Designing a minibinder against a MAGE domain-containing protein

The target is a MAGE domain-containing protein from Nitrososphaerota, or possibly one domain of it.

Target sequence: MSGEESFSRRLMIAATMLLFKSHRRPGVRGWELKHRLGKNYMRVIDALNSRLKQLGLEIKTVFEEGEENNFDRARFYVVLSHPLTMSDLVAAGWRIDEVAALSITLSILSSRGGKAPLRDVLEVLETKFPKWKAETYLERAIRRGYIERLEDDVLTIGWRTKVEVEQKALLKAVLEAHEEKEIRSD

Starting binder: MSFKEQMKAFMNNPSLRAMLARLARRLKKNGDSKEAKDFVKAMEDFEKNRDDDDKAERVPKSLLRLIMSA

The predicted pose of the binder on its target:
């Protein structure tokens, strides 16, 4: 078996781990990749990233706080190289009011240092949406990883938002699209 | 969780579907490889019937082949 086939197999393993691992678990740890790919796993990740970039995707590395450049403890996520537009989200089945609900929730969390009680968030959403919609949209945001539900029903910013905030444009585009829609509907 | 269940869960993420739809649109215009055409077909078939588990499963499989062919 040639070295090219061995590297190709490791590339396939990396792609499978990063793309198809359970979507409920945030990212893949560097030590998990190292265990499957070997000590030089970052060479495999870099090669995979080059291929992903040709497809408009990329691998984002998020380091543990205080452990910058410690790749083994970092988390690796596949993300879009360019932010999704409102049109992209609607085409994928996001409702415009669902995007608005997420934007409101993220704004509340941001204004309160990143955490707020579930009850407080629902109270605000219910001024804009029927109770059943507010609950449904918030539950979906939690399931999708944009919002995280902690003990005692405290909400915080979820792993997906943290990754996408580093790609600032997606969050900003979602918020701006909501504001433009409200102005036009007046 | 079985591989089939993982692939179905993969396709239940709307942000990921939006990403894949944008990729499919680009490849329909510019992609001439077998793998690109297979991925575009898999996405089109999935969009026609999102409840069909077999079609949902084809998308991540064709995506992996596309990545490996690059």
């Amino acid at each position: 078996m040639s070295g090219e086939e061995s590297f190709s197999r490791r590339l396939m393993i990396a792609a499978t781990m990063l793309l198809f691992k359970s979507h409920r678990r945030p990212g893949v740890r560097g030590w998990e990749l190292k265990h499957r790919l070997g000590k030089n796993y970052m060479r495999v990740i870099d090669a995979l990233n080059s291929r992903l970039k040709q497809l408009g995707l990329e691998i984002k590395t998020v380091f543990e706080e205080g452990e910058e450049n410690n790749f083994d403890r970092a988390r690796f996520y596949v993300v879009l190289s360019h932010p999704l537009t409102m049109s992209d989200l609607v085409a994928a089945g996001w409702r415009i009011d669902e995007v608005a609900a997420l934007s409101i929730t993220l704004s509340i969390l941001s204004s309160r240092g990143g955490k707020a009680p579930l009850r407080d968030v629902l109270e605000v959403l219910e001024t804009k949406f029927p109770k059943w919609k507010a609950e449904t949209y918030l539950e979906r945001a939690i399931r999708r990883g944009y919002i995280e539900r902690l003990e005692d029903d405290v909400l915080t910013i979820g792993w997906r938002t943290k990754v996408e905030v580093e790609q600032k444009a997606l969050l900003k585009a979602v918020l701006e699209a909501h504001e433009e829609k409200e102005i036009r509907s007046d | 969780m079985s591989f089939k269940e993982q692939m179905k869960a993969f396709m239940n993420n709307p942000s990921l579907r939006a990403m894949l739809a944008r990729l499919a649109r680009r490849l329909k215009k510019n992609g001439d490889s077998k793998e690109a055409k297979d991925f575009v077909k898999a996405m089109e078939d999935f969009e026609k019937n999102r409840d069909d588990d077999d079609k949902a499963e084809r998308v991540p499989k064709s995506l992996l082949r596309l990545i490996m062919s690059a």

Every structure here is predicted, and every binding outcome is computed from those structures rather than measured.

Step 1 makes the replacements S15G and A70L. According to the structural model, they increase binding. Glycine gives up the serine's hydrogen bond to target Y146, while leucine extends the alanine's contact with target R51 to Q54 and L55. The added nonpolar packing may explain the gain, though neither replacement is tested alone. Both enter the baseline, the best design so far.

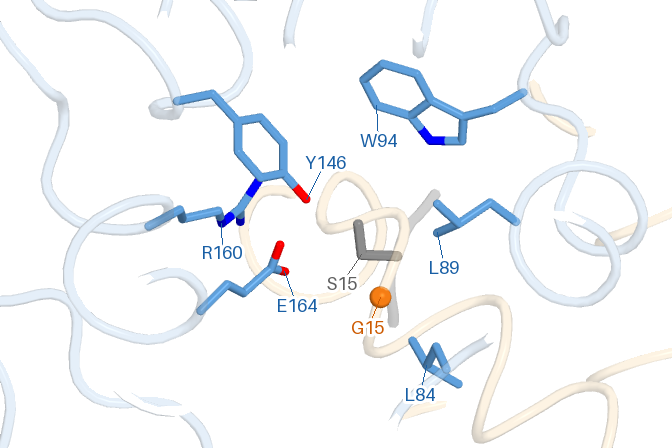
S15G near target Y146 and E164, with the old side chain gray, the new one orange and target residues blue. The close-ups each come from a single predicted structure, whose polar contacts are dashed; the text counts only contacts that most of the models share.

In step 2, provided A9V and R17L are present, the binder's hold is predicted to stay about level. Binder position 9 makes no lasting contact either way. L17 loses the arginine's hydrogen bond to the target A92 backbone, which appears dispensable. The baseline stands.

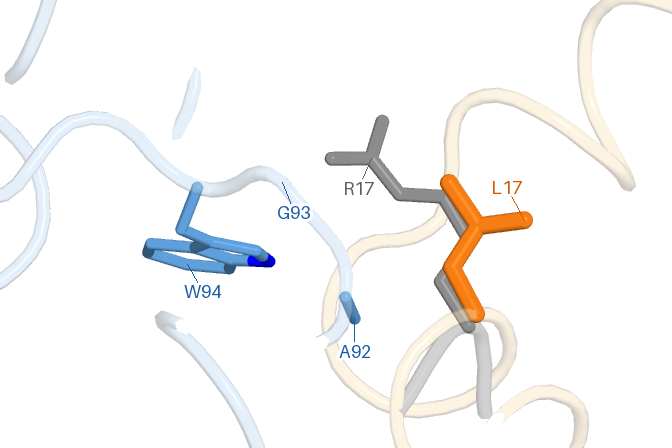
R17L beside target A92, G93 and W94.

In step 3, the binder bearing Q6M and N12G is predicted to outperform the baseline. Glutamine only grazes target F20 and K21, whereas methionine lies against T16 and F20. Binder M1 and A9 also settle onto this patch, and G12 makes no stable contact. Covering the aromatic ring plausibly helps. Both replacements are kept.

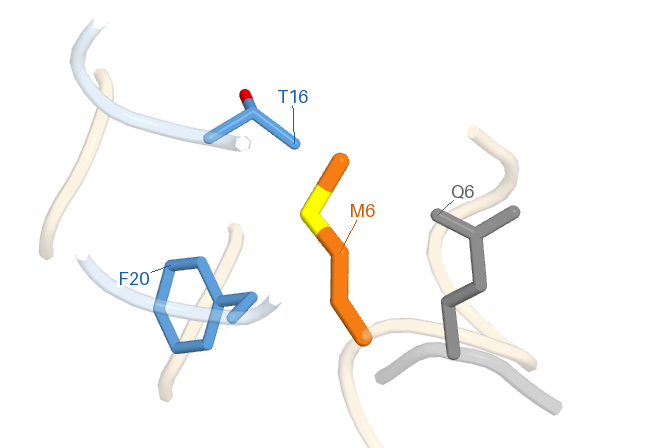
Q6M at target T16 and F20, with the old binder laid onto the new pose.

Step 4 considers N13E, and binding is expected to decrease. A hydrogen bond to target R160 becomes a salt bridge, and contact with target H23 appears. However, binder M1 leaves target T16 and F20, so rearrangement elsewhere may outweigh an attractive charge pair. N13 stays.

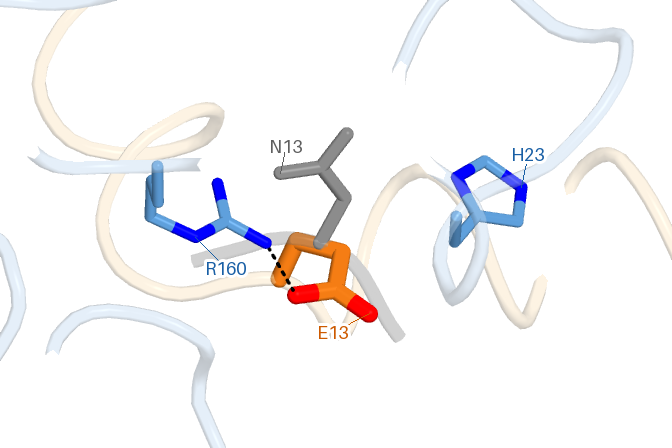
N13E with target H23 and R160.

In step 5, as long as R50T and M68T are included, the binder is expected to underperform the baseline. T50 loses a hydrogen bond to the target A92 backbone. T68 keeps its backbone bond to target R51 but lacks the long methionine's contacts with target S8, L11 and M12. Either loss could matter, and both replacements are dropped.

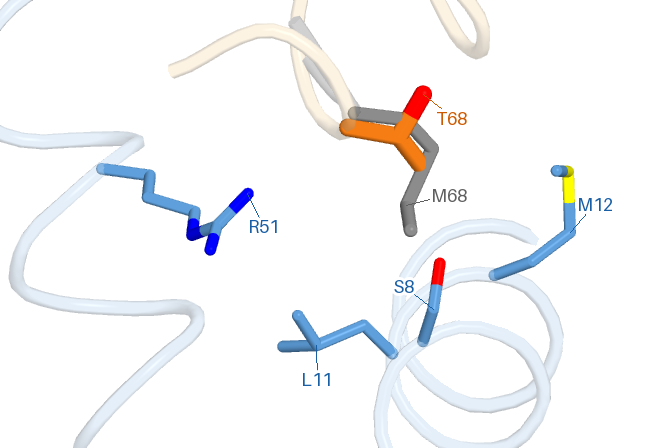
M68T facing target S8, L11, M12 and R51.

Step 6 introduces P60L and I67L, which the model says decrease binding sharply. L60 still meets target F20. L67 retains its backbone bond to target R51 and contact with L52, while other packing shifts from R51 to L55. These modest changes do not explain so large a loss. The pair is discarded.

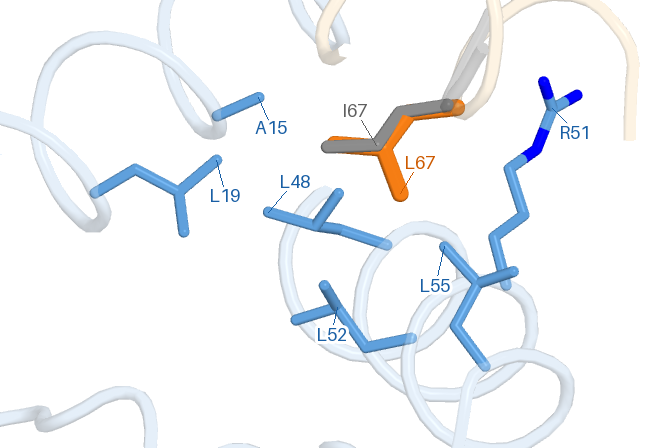
I67L among target L48, R51, L52 and L55.

With M6L and R26L present in step 7, the binder's hold is predicted to loosen. L6 keeps target F20 but loses T16, perhaps because branched leucine reaches less far than methionine. L26 loses the arginine's glancing contact with target L55 and G56. Neither is retained.

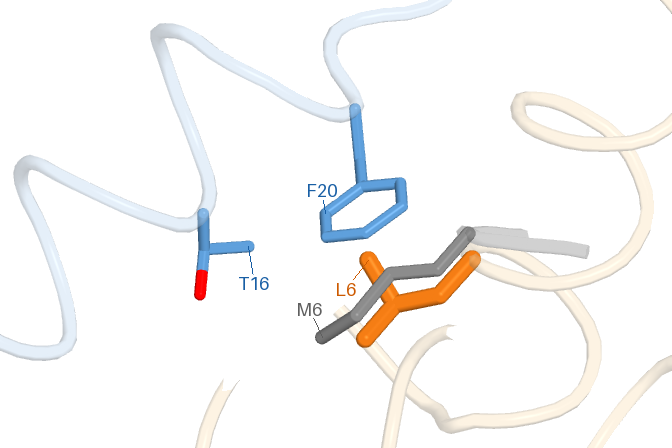
M6L against target T16 and F20.

In step 8, the binder bearing A18N and R22I is predicted to outperform the baseline. Where alanine rests on target L84, asparagine hydrogen-bonds to target W94 and Y146. I22 surrenders the arginine's salt bridge to target D88 and bonds to the H82 and P83 backbone, and nestles against L80, L84 and D88. Binder R26 takes over the bond to target H82. New polar bonds and a better hydrophobic match may both contribute, and both replacements carry forward.

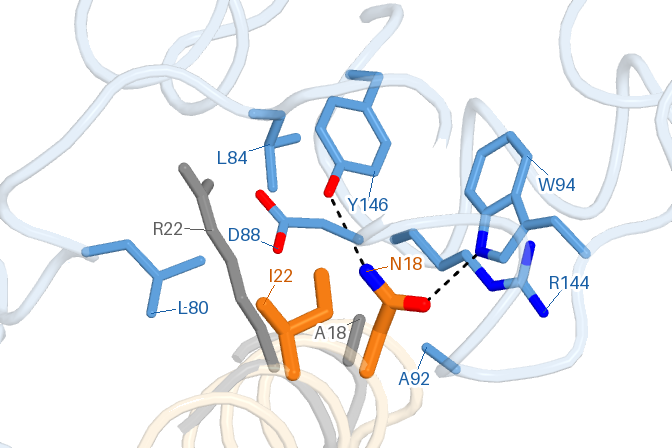
R22I and A18N near target L80, L84, W94 and Y146, with the old binder laid onto the new pose.

Once L16M and N18I are made in step 9, binding is expected to fall. Binder L16 sits against target L19 and F20, but methionine only brushes L19 and R160. I18 touches target A92 and W94, yet its side chain cannot form the asparagine's hydrogen bonds. Both changes plausibly cost something, and the baseline is unchanged.

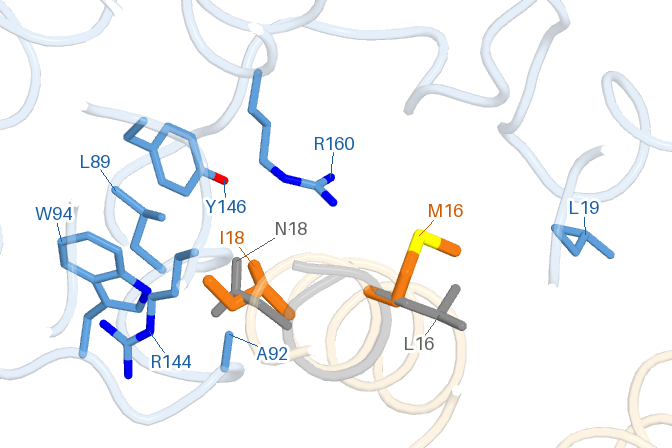
N18I and L16M with target L19, A92, W94 and Y146.

With F10L and M68Y included in step 10, the binder is predicted to track the baseline closely. L10 loses target F20, and Y68 keeps target M12 and the backbone bond to R51 while losing S8 and L11. Some of this packing therefore seems expendable. Neither replacement is adopted.

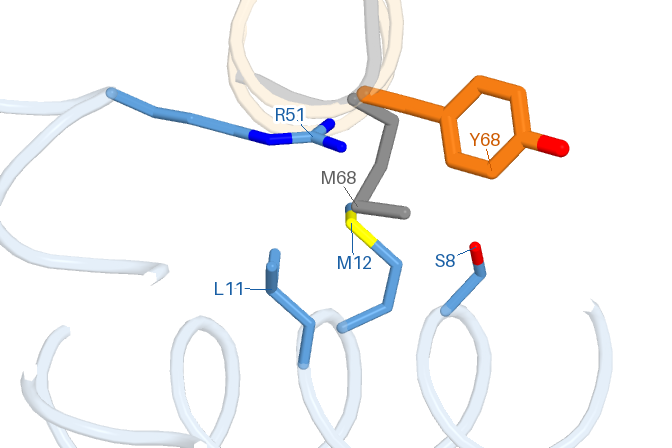
M68Y beside target S8, L11, M12 and R51.

Step 11 makes R25H, which increases binding according to the model. In the baseline, arginine rests only on target A91. Histidine keeps that contact, leans on target D88 and hydrogen-bonds to S87, suggesting that a compact polar ring fits better here. H25 joins the baseline.

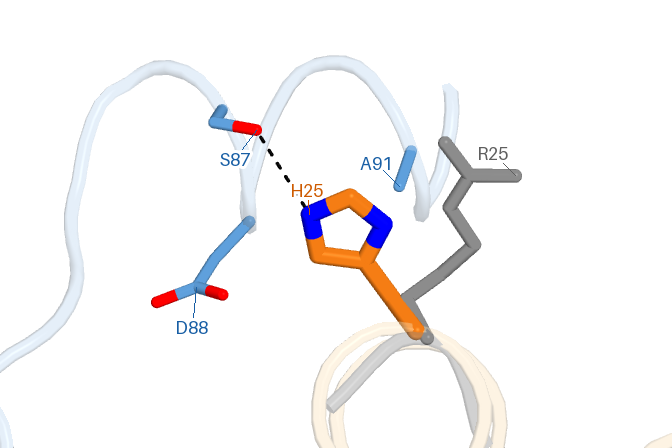
R25H at target S87, D88 and A91.

Given G15S and H25W in step 12, the binder's predicted hold is about the same. Serine turns glycine's faint contacts into hydrogen bonds with target R160 and the R144 backbone. Tryptophan covers target S87, D88 and A91 but forfeits the histidine's hydrogen bond. Gain and loss may cancel, and the baseline stands.

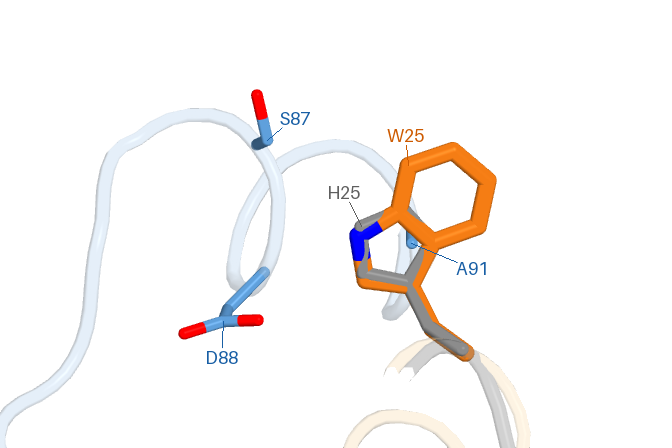
H25W at target S87, D88 and A91.

In step 13, the binder bearing I22T is predicted to underperform the baseline. Threonine still meets target L80, L84 and D88 but no longer reaches A92. It branches like isoleucine, so its smaller size and a hydroxyl placed among leucines are the likely problems. I22 stays.

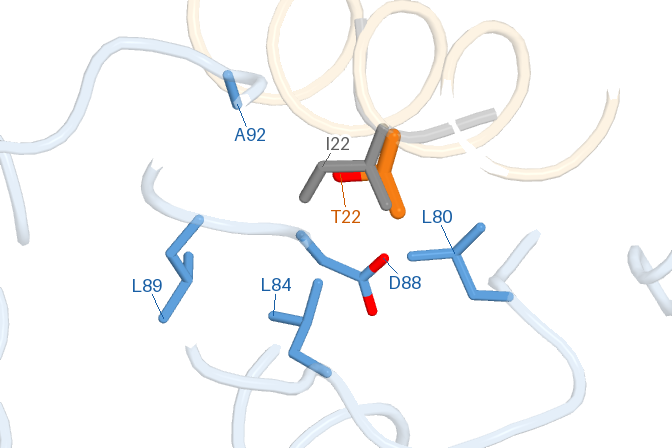
I22T among target L80, L84, D88 and A92.

Once F10M and L70E are considered in step 14, binding is expected to stay level. M10 only skims target F20, and E70 keeps target R51 and L55 while losing Q54. Glutamate's charge may compensate near the arginine, although no salt bridge appears. Neither is kept.

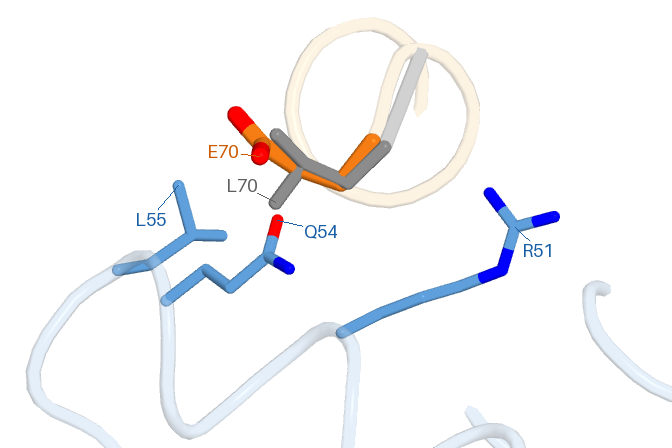
L70E beside target R51, Q54 and L55.

In step 15, as long as P14L and G15W are included, the binder is expected to match the baseline. L14 extends the proline's contact with target R143 to R140 and R144. W15 lies against target R144 and R160 and bonds to R143, backbone to backbone. The extra contact brings no evident benefit, so the pair is left out.

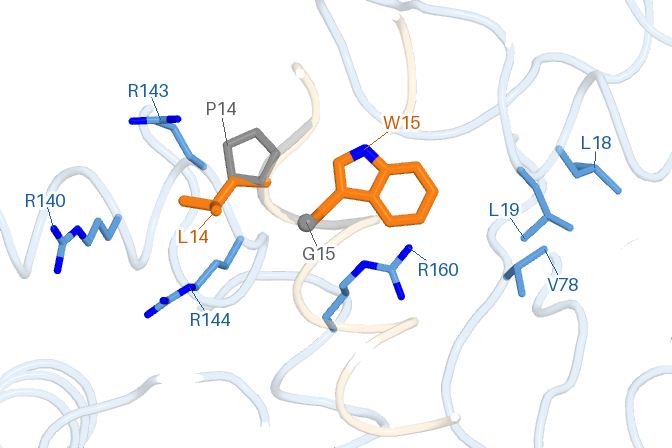
G15W and P14L near target R140, R143, R144 and R160.

Step 16 tries F46Y and P60V, which leave modelled binding essentially unaffected. Binder position 46 stays off the interface, and valine meets target F20 as proline does. This hints that the loss in step 6 comes from I67L or from leucine's greater bulk at position 60. The baseline remains.

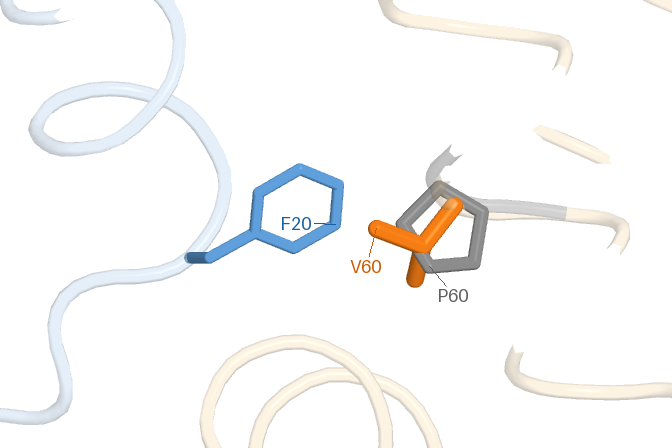
P60V against target F20.

Provided M1P and P60V are present in step 17, the binder's hold is predicted to change little. P1 keeps target T16 but loses F20, which V60 still touches. Other binder residues also cover that ring, perhaps making the methionine's share unnecessary. Neither replacement carries forward.

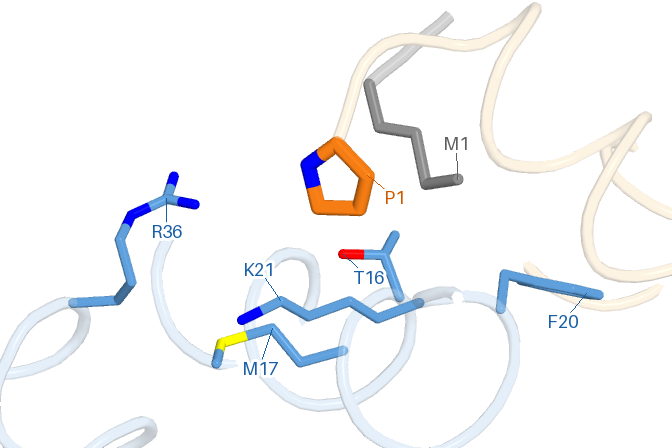
M1P near target T16, F20 and K21.

In step 18, the binder bearing R26V and K29Y is predicted to underperform the baseline. By now binder R26 bonds to the backbone of target H82 and P83 and forms a salt bridge with D88, all of which valine loses. Y29 loses only a faint contact with target S87, so the missing arginine is the likelier cause. Both are dropped.

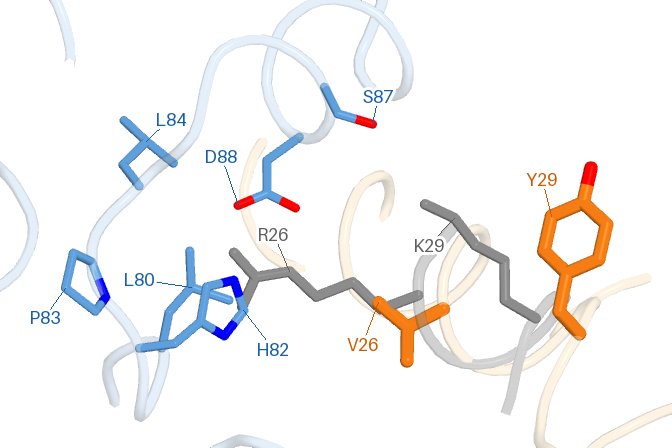
R26V and K29Y with target H82, P83, S87 and D88.

The best design is the baseline from step 11, carrying Q6M, N12G, S15G, A18N, R22I, R25H and A70L. It is predicted to bind far better than the start, with a confidently modelled interface.

Final binder: MSFKEMMKAFMGNPGLRNMLAILAHRLKKNGDSKEAKDFVKAMEDFEKNRDDDDKAERVPKSLLRLIMSL

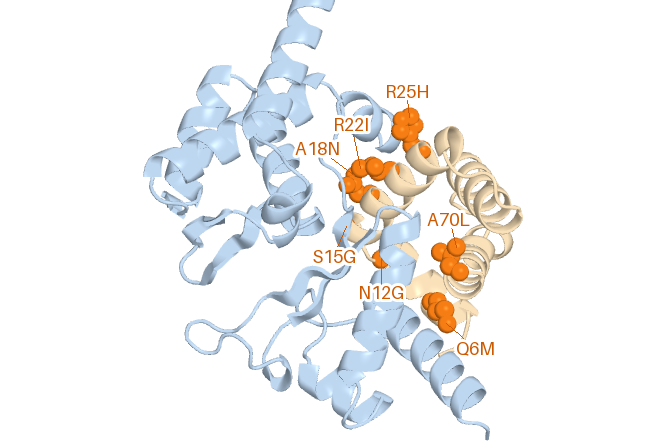
The final complex, with the target pale blue, the binder pale orange and side chains that differ from the start as orange spheres.

The predictions favor a second binder helix that combines hydrophobic packing with well-placed polar groups. Nonpolar M19, I22 and L23 cover target L55, L57, L80 and L84. Around them, binder N18 hydrogen-bonds to target W94 and Y146, binder H25 to target S87, and binder R26 pairs with target D88 and the nearby backbone.

They also favor nonpolar cover around target F20, including binder M6, L16 and a compact residue at position 60. Binder I67 against target L52 and a large side chain at 68 against target M12 are worth preserving, though that evidence comes from paired replacements. Binder positions 1, 10, 14, 15 and 70 appear more tolerant.

The predictions disfavor glutamate at binder position 13 and threonine at 22. With less certainty about the individual cause, they also argue against nonpolar replacements for N18 or R26, and the largest penalty falls on leucines at 60 and 67 together.